Side-chain substitutions in a minibinder against a nuclear transport factor 2 family protein

The starting design was a 63-residue minibinder that laid two helices and one strand against a nuclear transport factor 2 family protein from Actinomycetes. No experiment backs the structures or binding outcomes described here; all are computed predictions.

Target sequence: MSIAPATDLEKLADRYVEAYNTGDYDSLQELLDENVRMRHFPRGVDNSGSRPAIQMMRDFTAILPDKGFSKRSLIKQVSPDSVVIRHVWGGTPLADVPGFGEKGKLIALELATFMTFAEGRLVDYQDFG

Starting binder sequence: VDYEELFDEYDLPELLEIFGRAYRLTQEAAAENPDVVGDFYIDVDVEFKGRVYRFRYRIRRVR

Predicted complex (target, then binder):
Amino acid sequence: MSIAPATDLEKLADRYVEAYNTGDYDSLQELLDENVRMRHFPRGVDNSGSRPAIQMMRDFTAILPDKGFSKRSLIKQVSPDSVVIRHVWGGTPLADVPGFGEKGKLIALELATFMTFAEGRLVDYQDFG
Amino acid sequence: VDYEELFDEYDLPELLEIFGRAYRLTQEAAAENPDVVGDFYIDVDVEFKGRVYRFRYRIRRVR
Repeated sequence: MSIAPATDLEKLADRYVEAYNTGDYDSLQELLDENVRMRHFPRGVDNSGSRPAIQMMRDFTAILPDKGFSKRSLIKQVSPDSVVIRHVWGGTPLADVPGFGEKGKLIALELATFMTFAEGRLVDYQDFG
Repeated sequence: VDYEELFDEYDLPELLEIFGRAYRLTQEAAAENPDVVGDFYIDVDVEFKGRVYRFRYRIRRVR
């Protein structure tokens, strides 16, 4: 299994994950298309726009300061413009989040994350898990 | 399911259809068992182009 990006598109997807994991919101703003659509099926989230998406990530930092992606088992370009990553998203909530998690109990979502890019920017994001 | 095999075999529209079906089946199975709380696993089978792919999802239900 490949966990290191090989293609330019895989490297771009890897940069998204790195920026997310380090809280580098300036890099995230550059990587996301202004009208990106982000769907998180395990949580039933469907957002449009880079500003709302980044704001949600910032808001989650307050509740999940250790949030991040880890345990990558695969990164692979699956089309001319799309990459899939198998990995885990998680964190430990500082407060109960109704319908999602309990204070102090680790969340670990095993995801397949599909990222589609146009002109070097993420335009579509769907994760399943 | 062998994810490397799956991602080697199919293109993006096919993969999204397979994962979308797995998601819908998982949601249906969870809805059929509303009284189960805590950590549990749901196994779903997705048939696609003559092959069957088994997905296992960990469900954490919090009241």

From the binder's first helix, Tyr3 and Phe7 met the target's sheet around Arg86, and Asp8 formed a salt bridge with target Lys76. In the second helix, Leu12, Leu15, Leu16 and Phe19 gathered around target Phe114, while Tyr23 reached target Phe41. Near the binder's C-terminus, Tyr57 touched target Gly129, and Arg60 and Val62 lay by target Glu102.

Each step was made on, and compared with, the parent sequence, meaning the best design up to that point. Substituted residues are always the binder's.

Step 1. Threonine went in place of Leu12, which rested on target Ser82 and Phe114, and valine in place of Tyr57, which touched target Gly129. Predicted binding was greatly reduced, and the parent sequence stayed. The model could no longer place the binder reliably. Both new side chains are shorter and may have left gaps, but their effects could not be separated.

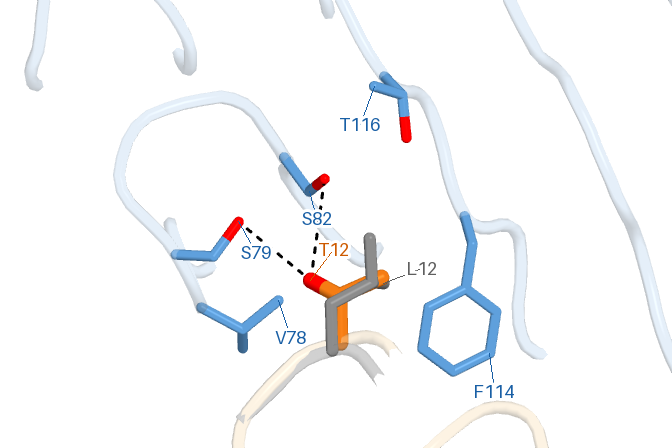
Threonine in place of Leu12 near target Ser82 and Phe114, with the old side chain gray, the new one orange and target residues blue. In every panel, a dashed line is a polar contact in that particular model; some don't hold up in repeat predictions, and the text doesn't count them.

Step 2. Asparagine was put in place of Gln27, a second-helix residue with no lasting target contact. The substitution was expected to help, and this design became the parent sequence. Asn27 also stayed clear of the target, so the contacts did not explain the gain.

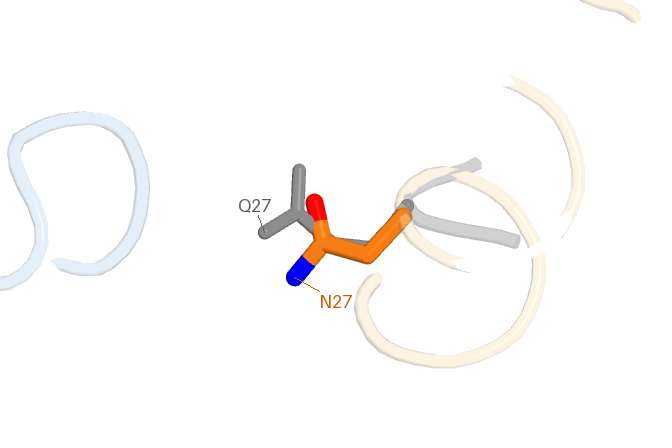
Asparagine in place of Gln27, with no target residue near enough to draw.

Step 3. The substitutions were phenylalanine in place of Tyr23, which lay against target Phe41, and glutamate in place of Val62, which touched target Gly99. By the model, the variant was far less likely to bind, and it was dropped. No dependable bound arrangement emerged. Losing the tyrosine hydroxyl or bringing a negative charge near target Glu102 could each have been responsible.

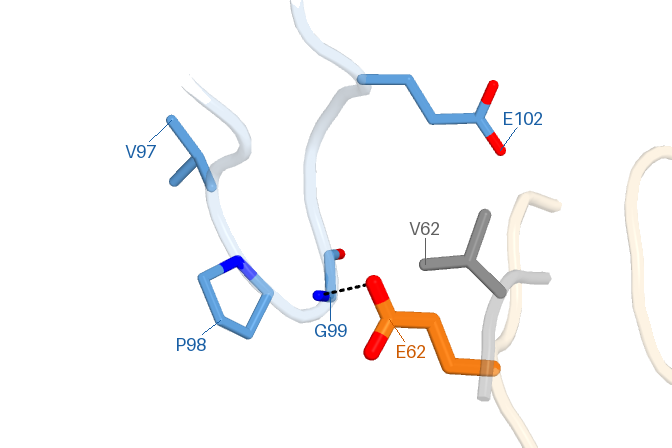
Glutamate in place of Val62, beside target Pro98, Gly99 and Glu102.

Step 4. Asparagine in place of Asp8, the salt-bridge partner of target Lys76, was paired with lysine in place of Tyr23, the neighbour of target Phe41. Together they were expected to reduce affinity sharply, and neither was kept. The binder's placement became uncertain. Plausible costs were the removal of an ion pair and the arrival of a charge beside a nonpolar patch.

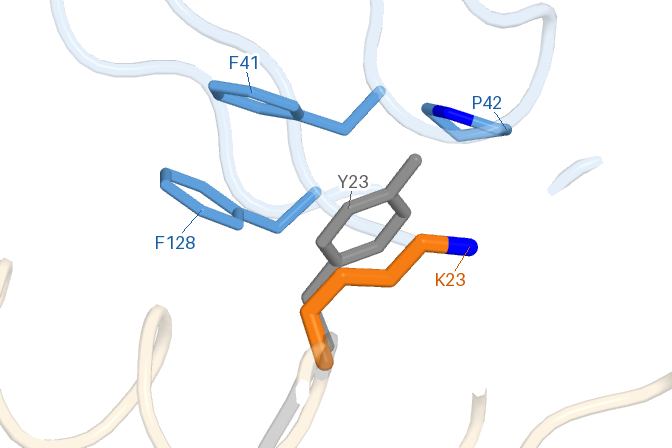
Lysine in place of Tyr23, near target Phe41, Pro42 and Phe128.

Step 5. Glutamine was introduced in place of both Tyr23, which contacted target Phe41, and Tyr57, which contacted target Gly129. The design was predicted to bind much more tightly and became the parent sequence. Gln23 lay against target Phe41 and Pro42 and hydrogen-bonded to the Gly129 backbone. Gln57 still touched Gly129, and binder Leu12 now reached target Ser79. Glutamine may suit this edge because its methylenes can cover nonpolar surface while its amide finds the backbone, though neither substitution was tested alone.

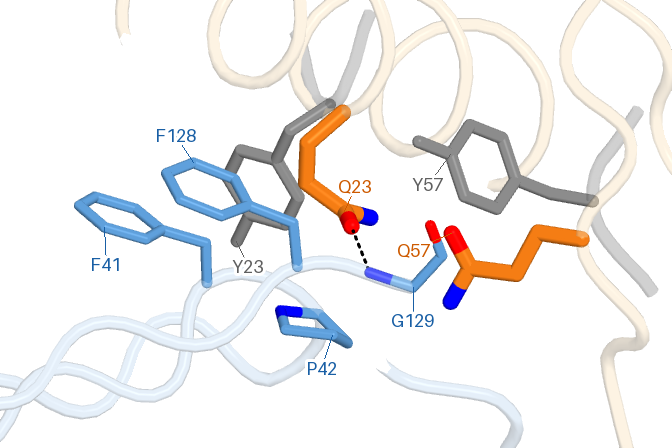
Glutamines in place of Tyr23 and Tyr57, with target Phe41, Pro42, Phe128 and Gly129.

Step 6. Tryptophan went in place of Phe19, which nestled against target Ala112, Phe114 and Phe128, and glutamine in place of Val62, which lay along target Gly99, Gly101 and Glu102. Predicted binding fell steeply, so the parent sequence stood. The model gave no trustworthy complex. The larger indole may have crowded the aromatic patch, although the polar residue at position 62 could also have contributed.

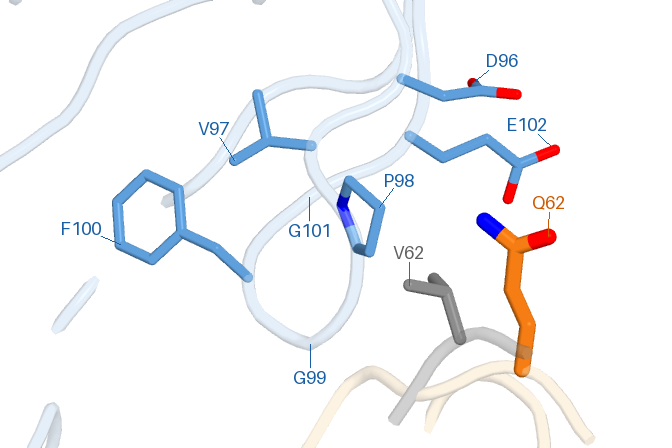
Glutamine in place of Val62, along the target stretch from Asp96 to Glu102.

Step 7. Aspartate was tried in place of Pro13, which sat early in the second helix without steady contact with the target. This was expected to hurt binding and was not retained. Asp13 found no partner either. Elsewhere, binder Phe7 left target Arg86, Tyr3 hydrogen-bonded to that arginine, and Leu12 gained target Val78. Proline's rigidity may have helped position the helices.

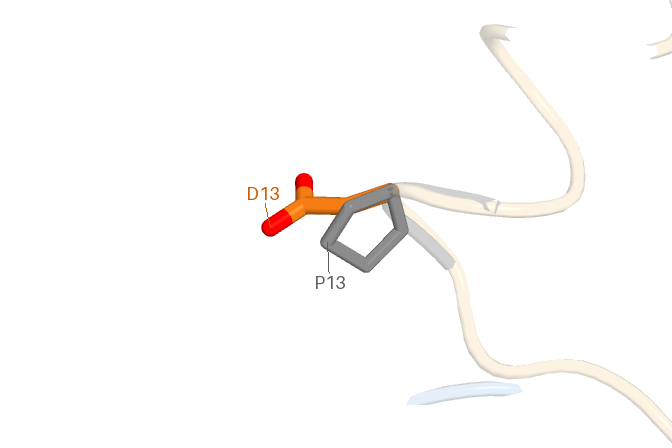
Aspartate in place of Pro13, with no target residue close enough to show.

Step 8. Lysine was placed at two sites: in place of Leu12, which touched target Ser79, Ser82 and Phe114, and in place of Arg51, which had no regular target partner. Predicted binding was essentially unchanged, and the parent sequence remained. Lys12 formed a salt bridge with target Asp81, hydrogen bonds to Ser82 and Thr116, and a backbone hydrogen bond with Val78, but gave up Phe114. Lys51 stayed off the target, while binder Phe7 lost target Lys76 and Arg86. The polar gains perhaps only repaid the lost packing.

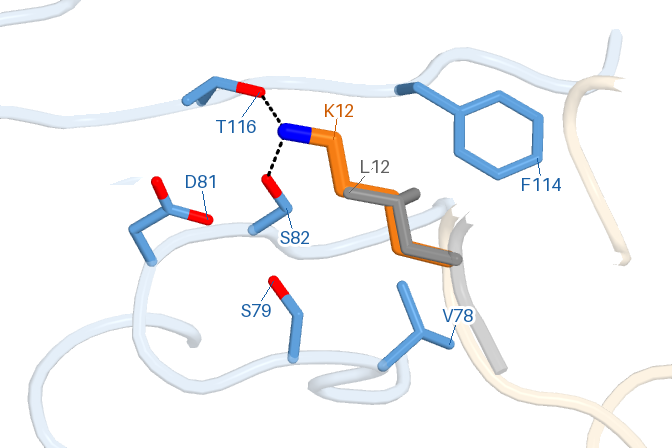
Lysine in place of Leu12, among target Val78, Asp81, Ser82 and Thr116.

Step 9. Alanine in place of Phe7 was combined with glutamine in place of Leu16. The phenylalanine had covered target Leu74, Lys76, Val84 and Arg86, and the leucine target Phe114 and Phe128. The variant was predicted to bind far more weakly and was discarded. Ala7 reached only Lys76, and Gln16 merely grazed target Gln126 and Phe128. Loss of nonpolar burial on both helices was the likely cause, in unknown shares.

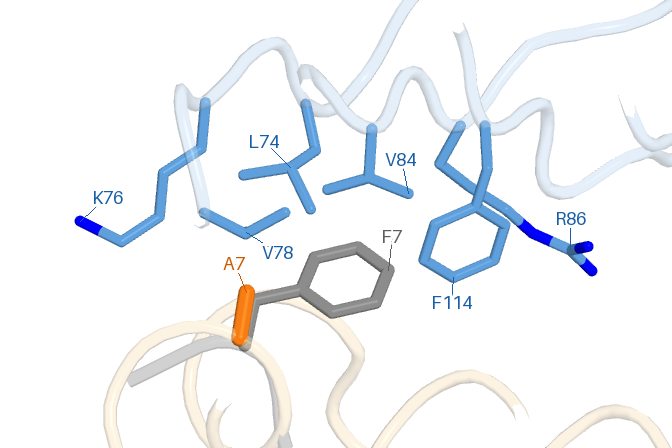
Alanine in place of Phe7, facing target Leu74, Lys76, Val84 and Arg86.

Step 10. Methionine went in place of Gly20, a second-helix residue that just brushed target Phe128. The substitution was expected to reduce affinity greatly, and the parent sequence was kept. Met20 did press against target Phe41 and Phe128, so added contact was not enough. Glycine probably allowed a close approach of the helix that a long side chain disturbed.

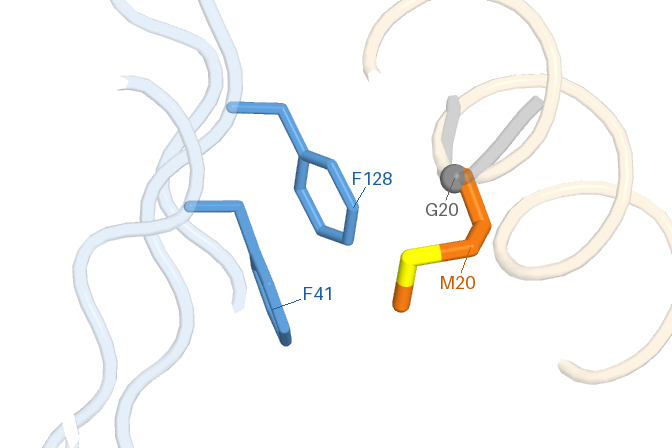
Methionine in place of Gly20, next to target Phe41 and Phe128.

Step 11. Lysine in place of Leu12, the residue against target Ser79, Ser82 and Phe114, came with arginine in place of Asn33, a loop residue without persistent target contact. The model rated binding about the same, leaving the parent sequence as it was. Lys12 repeated its polar contacts around target Asp81, and Arg33 engaged nothing on the target. Again the exchange at position 12 appeared roughly even.

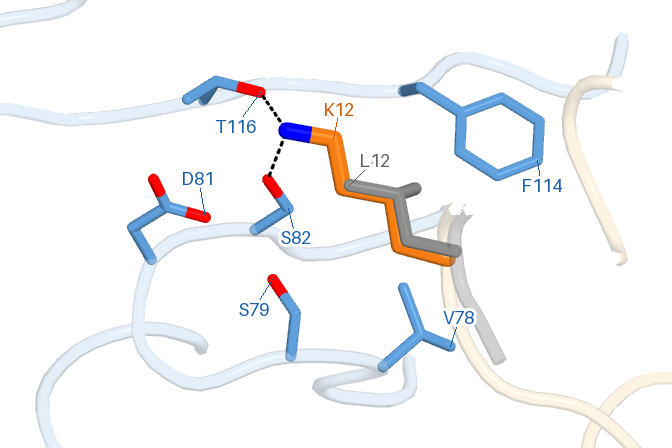
Lysine in place of Leu12, with target Ser79, Asp81, Ser82 and Phe114.

Step 12. Lysine in place of Leu12, at the same site beside target Phe114, was joined by histidine in place of Arg60, which lightly touched target Lys105 and Leu106. No clear change in binding was predicted, and neither was carried forward. Lys12 bridged to target Asp81 as before, and His60 leaned on Lys105 and hydrogen-bonded to it. Binder Phe7 again slipped off target Arg86, which may have offset any gain.

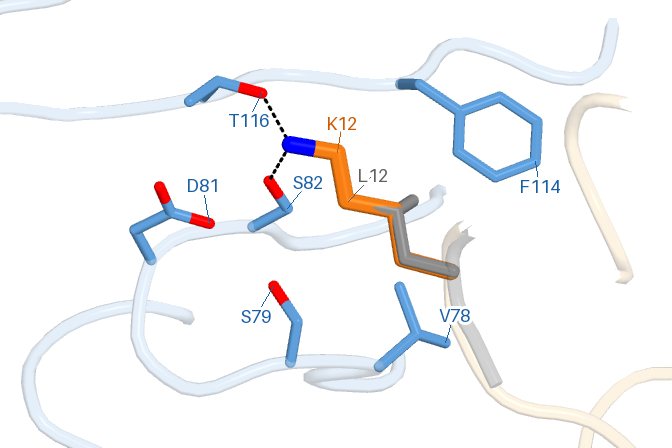
Lysine in place of Leu12, near target Val78, Asp81, Phe114 and Thr116.

Step 13. This step combined lysine in place of Leu12, which contacted target Ser79, Ser82 and Phe114, with methionine in place of Gly20, which skimmed target Phe128. Predicted binding was reduced, and the variant was set aside. Both residues made the contacts seen earlier, Lys12 around target Asp81 and Met20 with target Phe41 and Phe128. The loss was milder than with Met20 alone, so Lys12 may have partly compensated for the added bulk.

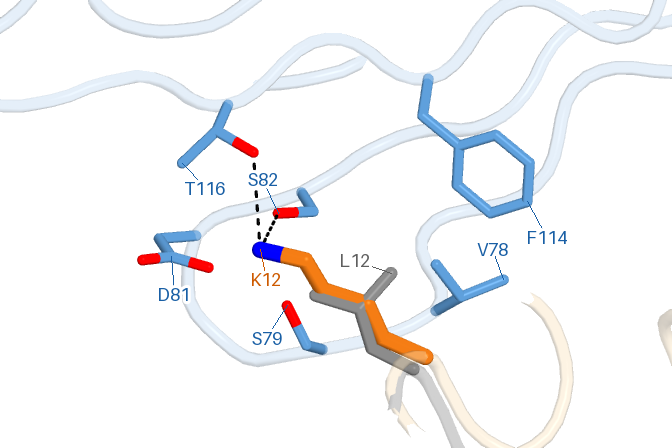
Lysine in place of Leu12, beside target Asp81, Ser82 and Phe114.

Step 14. Aspartate was put in place of Tyr3, whose ring lay on target Arg86. The design was less likely to bind, by the model, and did not replace the parent sequence. Asp3 stayed against Arg86 and formed a salt bridge with it, while binder Val62 lost target Gly99. An ion pair at this edge was apparently worth less than the fit of the tyrosine.

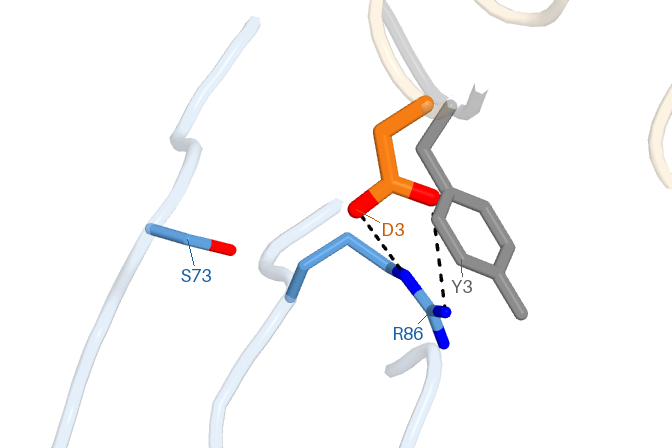
Aspartate in place of Tyr3, with target Ser73 and Arg86.

Step 15. Leucine went in place of Gln23, which touched target Phe41 and Pro42 and hydrogen-bonded to the Gly129 backbone. Much weaker binding was predicted, and glutamine was retained. Leu23 kept only Phe41, and binder Gln57 also came away from Gly129. This single substitution suggested that the site rewards glutamine's reach and amide over hydrophobicity alone.

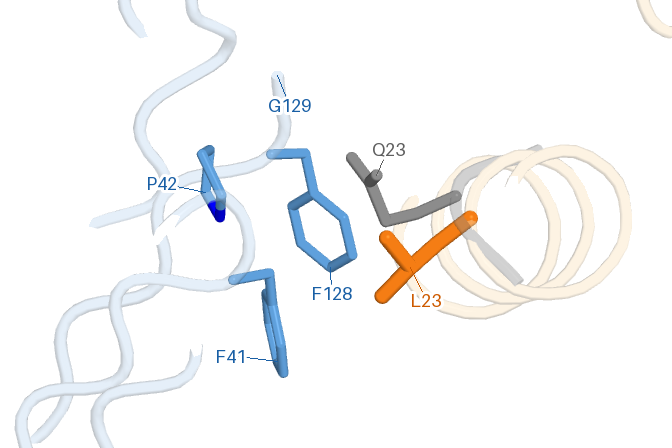
Leucine in place of Gln23, by target Phe41, Pro42 and Gly129.

Step 16. Lysine in place of Leu25, a second-helix residue with no consistent target contact, accompanied histidine in place of Arg60, which grazed target Lys105 and Leu106. The pair was expected to enhance affinity and became the parent sequence. Lys25 stayed off the target, whereas His60 settled against target Ile107 and Leu109 and hydrogen-bonded to the Phe100 backbone. New hydrogen bonds also joined binder Glu4 to the target's Met1 backbone, binder Tyr41 to target Glu110, and binder Arg58 to the target's Ala108 backbone. The binder's strands seemed better seated, but His60 had brought no net gain in step 12 and could not be credited alone.

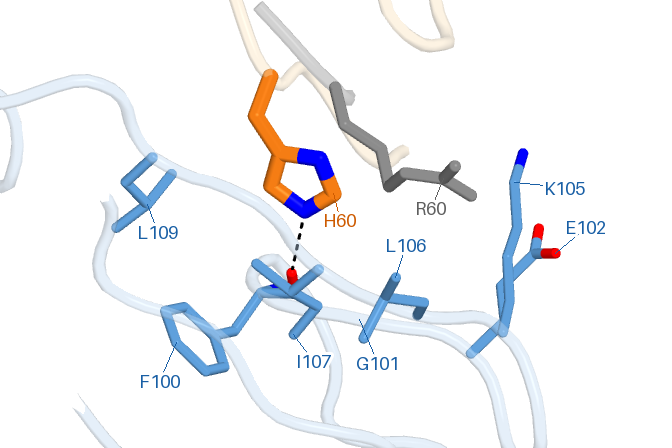
Histidine in place of Arg60, among target Phe100, Lys105, Ile107 and Leu109.

Step 17. The substitutions were tryptophan in place of Tyr3, which rested on target Arg86, and phenylalanine in place of Arg58, which lay along target Glu110 and hydrogen-bonded to the Ala108 backbone. Predicted binding dropped severely, and both were rejected. Trp3 extended to target Leu111 and Ala112, but Phe58 made only glancing contacts and lost the hydrogen bond. Binder Glu4 left target Met1, and Phe7 left target Arg86. Either the lost polar anchor or crowding by the indole could have mattered.

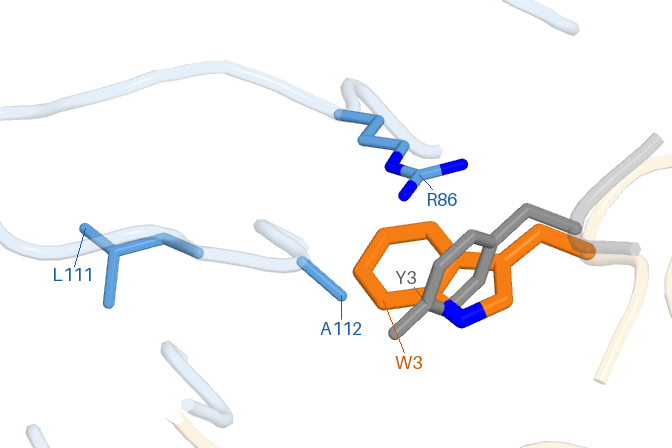
Tryptophan in place of Tyr3, with target Arg86, Leu111 and Ala112.

Step 18. Tyrosine was tried in place of Leu12, which sat against target Ser79, Ser82 and Phe114. It was expected to hurt affinity, so leucine stayed. Tyr12 exchanged Ser79 for target Val78 and hydrogen-bonded to target Thr116, while binder Glu4 and Phe7 lost packing with target Met1 and Arg86, respectively. A rigid ring may fit here less easily than leucine or flexible lysine.

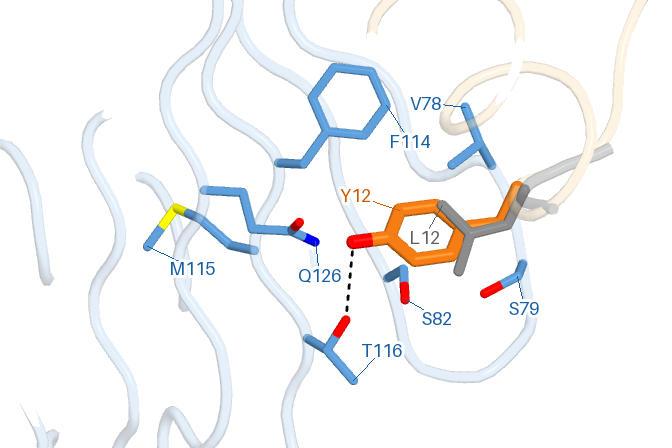
Tyrosine in place of Leu12, near target Val78, Ser82, Phe114 and Thr116.

Step 19. Tryptophan in place of Phe7, which covered target Leu74, Lys76, Val78, Val84 and Arg86, was combined with tyrosine in place of Leu12, the neighbour of target Ser79, Ser82 and Phe114. The variant was predicted to bind more weakly, and the parent sequence held. Trp7 traded Val78 for target Ile85, and Tyr12 again bonded to target Thr116. Binder Glu4 and Gln57 lost their hydrogen bonds to the target backbone. Since Tyr12 was unfavorable alone, the result showed only that Trp7 did not rescue it.

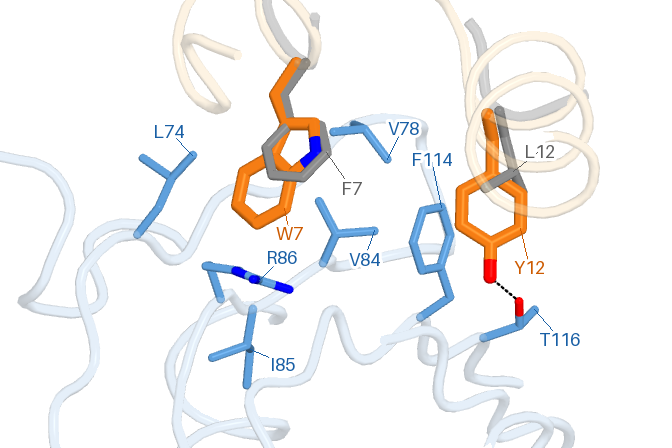
Tryptophan in place of Phe7 and tyrosine in place of Leu12, with target Leu74, Val84, Arg86 and Phe114.

The best design overall came from step 16 and carried Gln23, Lys25, Asn27, Gln57 and His60. It was predicted to bind far more tightly than the starting design, with a confidently modelled interface.

Final binder sequence: VDYEELFDEYDLPELLEIFGRAQRKTNEAAAENPDVVGDFYIDVDVEFKGRVYRFRQRIHRVR

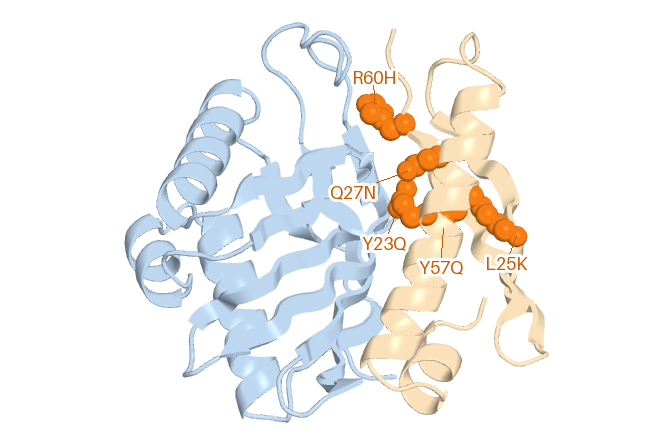
The final complex, with the target pale blue, the binder pale orange and side chains that differ from the start as orange spheres.

The predictions favored a close-fitting nonpolar core: binder Phe7 over target Leu74 and Val84, and binder Leu12, Leu15, Leu16 and Phe19 around target Phe114 and Phe128. Beside it they favored tyrosine at position 3 against target Arg86, glycine at position 20, and proline at position 13. Position 12 tolerated lysine, which reached target Asp81, without a net gain.

At the rim, the predictions favored polar side chains able to reach the target's backbone, most clearly Gln23 at Gly129. In the final model, binder Gln57, Arg58 and His60 made similar bonds and Asp8 paired with target Lys76, though none of these was tested alone. The predictions argued against added bulk at positions 12 and 20, aspartate at position 3 or 13, leucine at position 23 and, on evidence from paired substitutions only, shrinking or enlarging the core phenylalanines. A new salt bridge or extra contact was no assurance of better predicted binding when it displaced a residue that already fitted.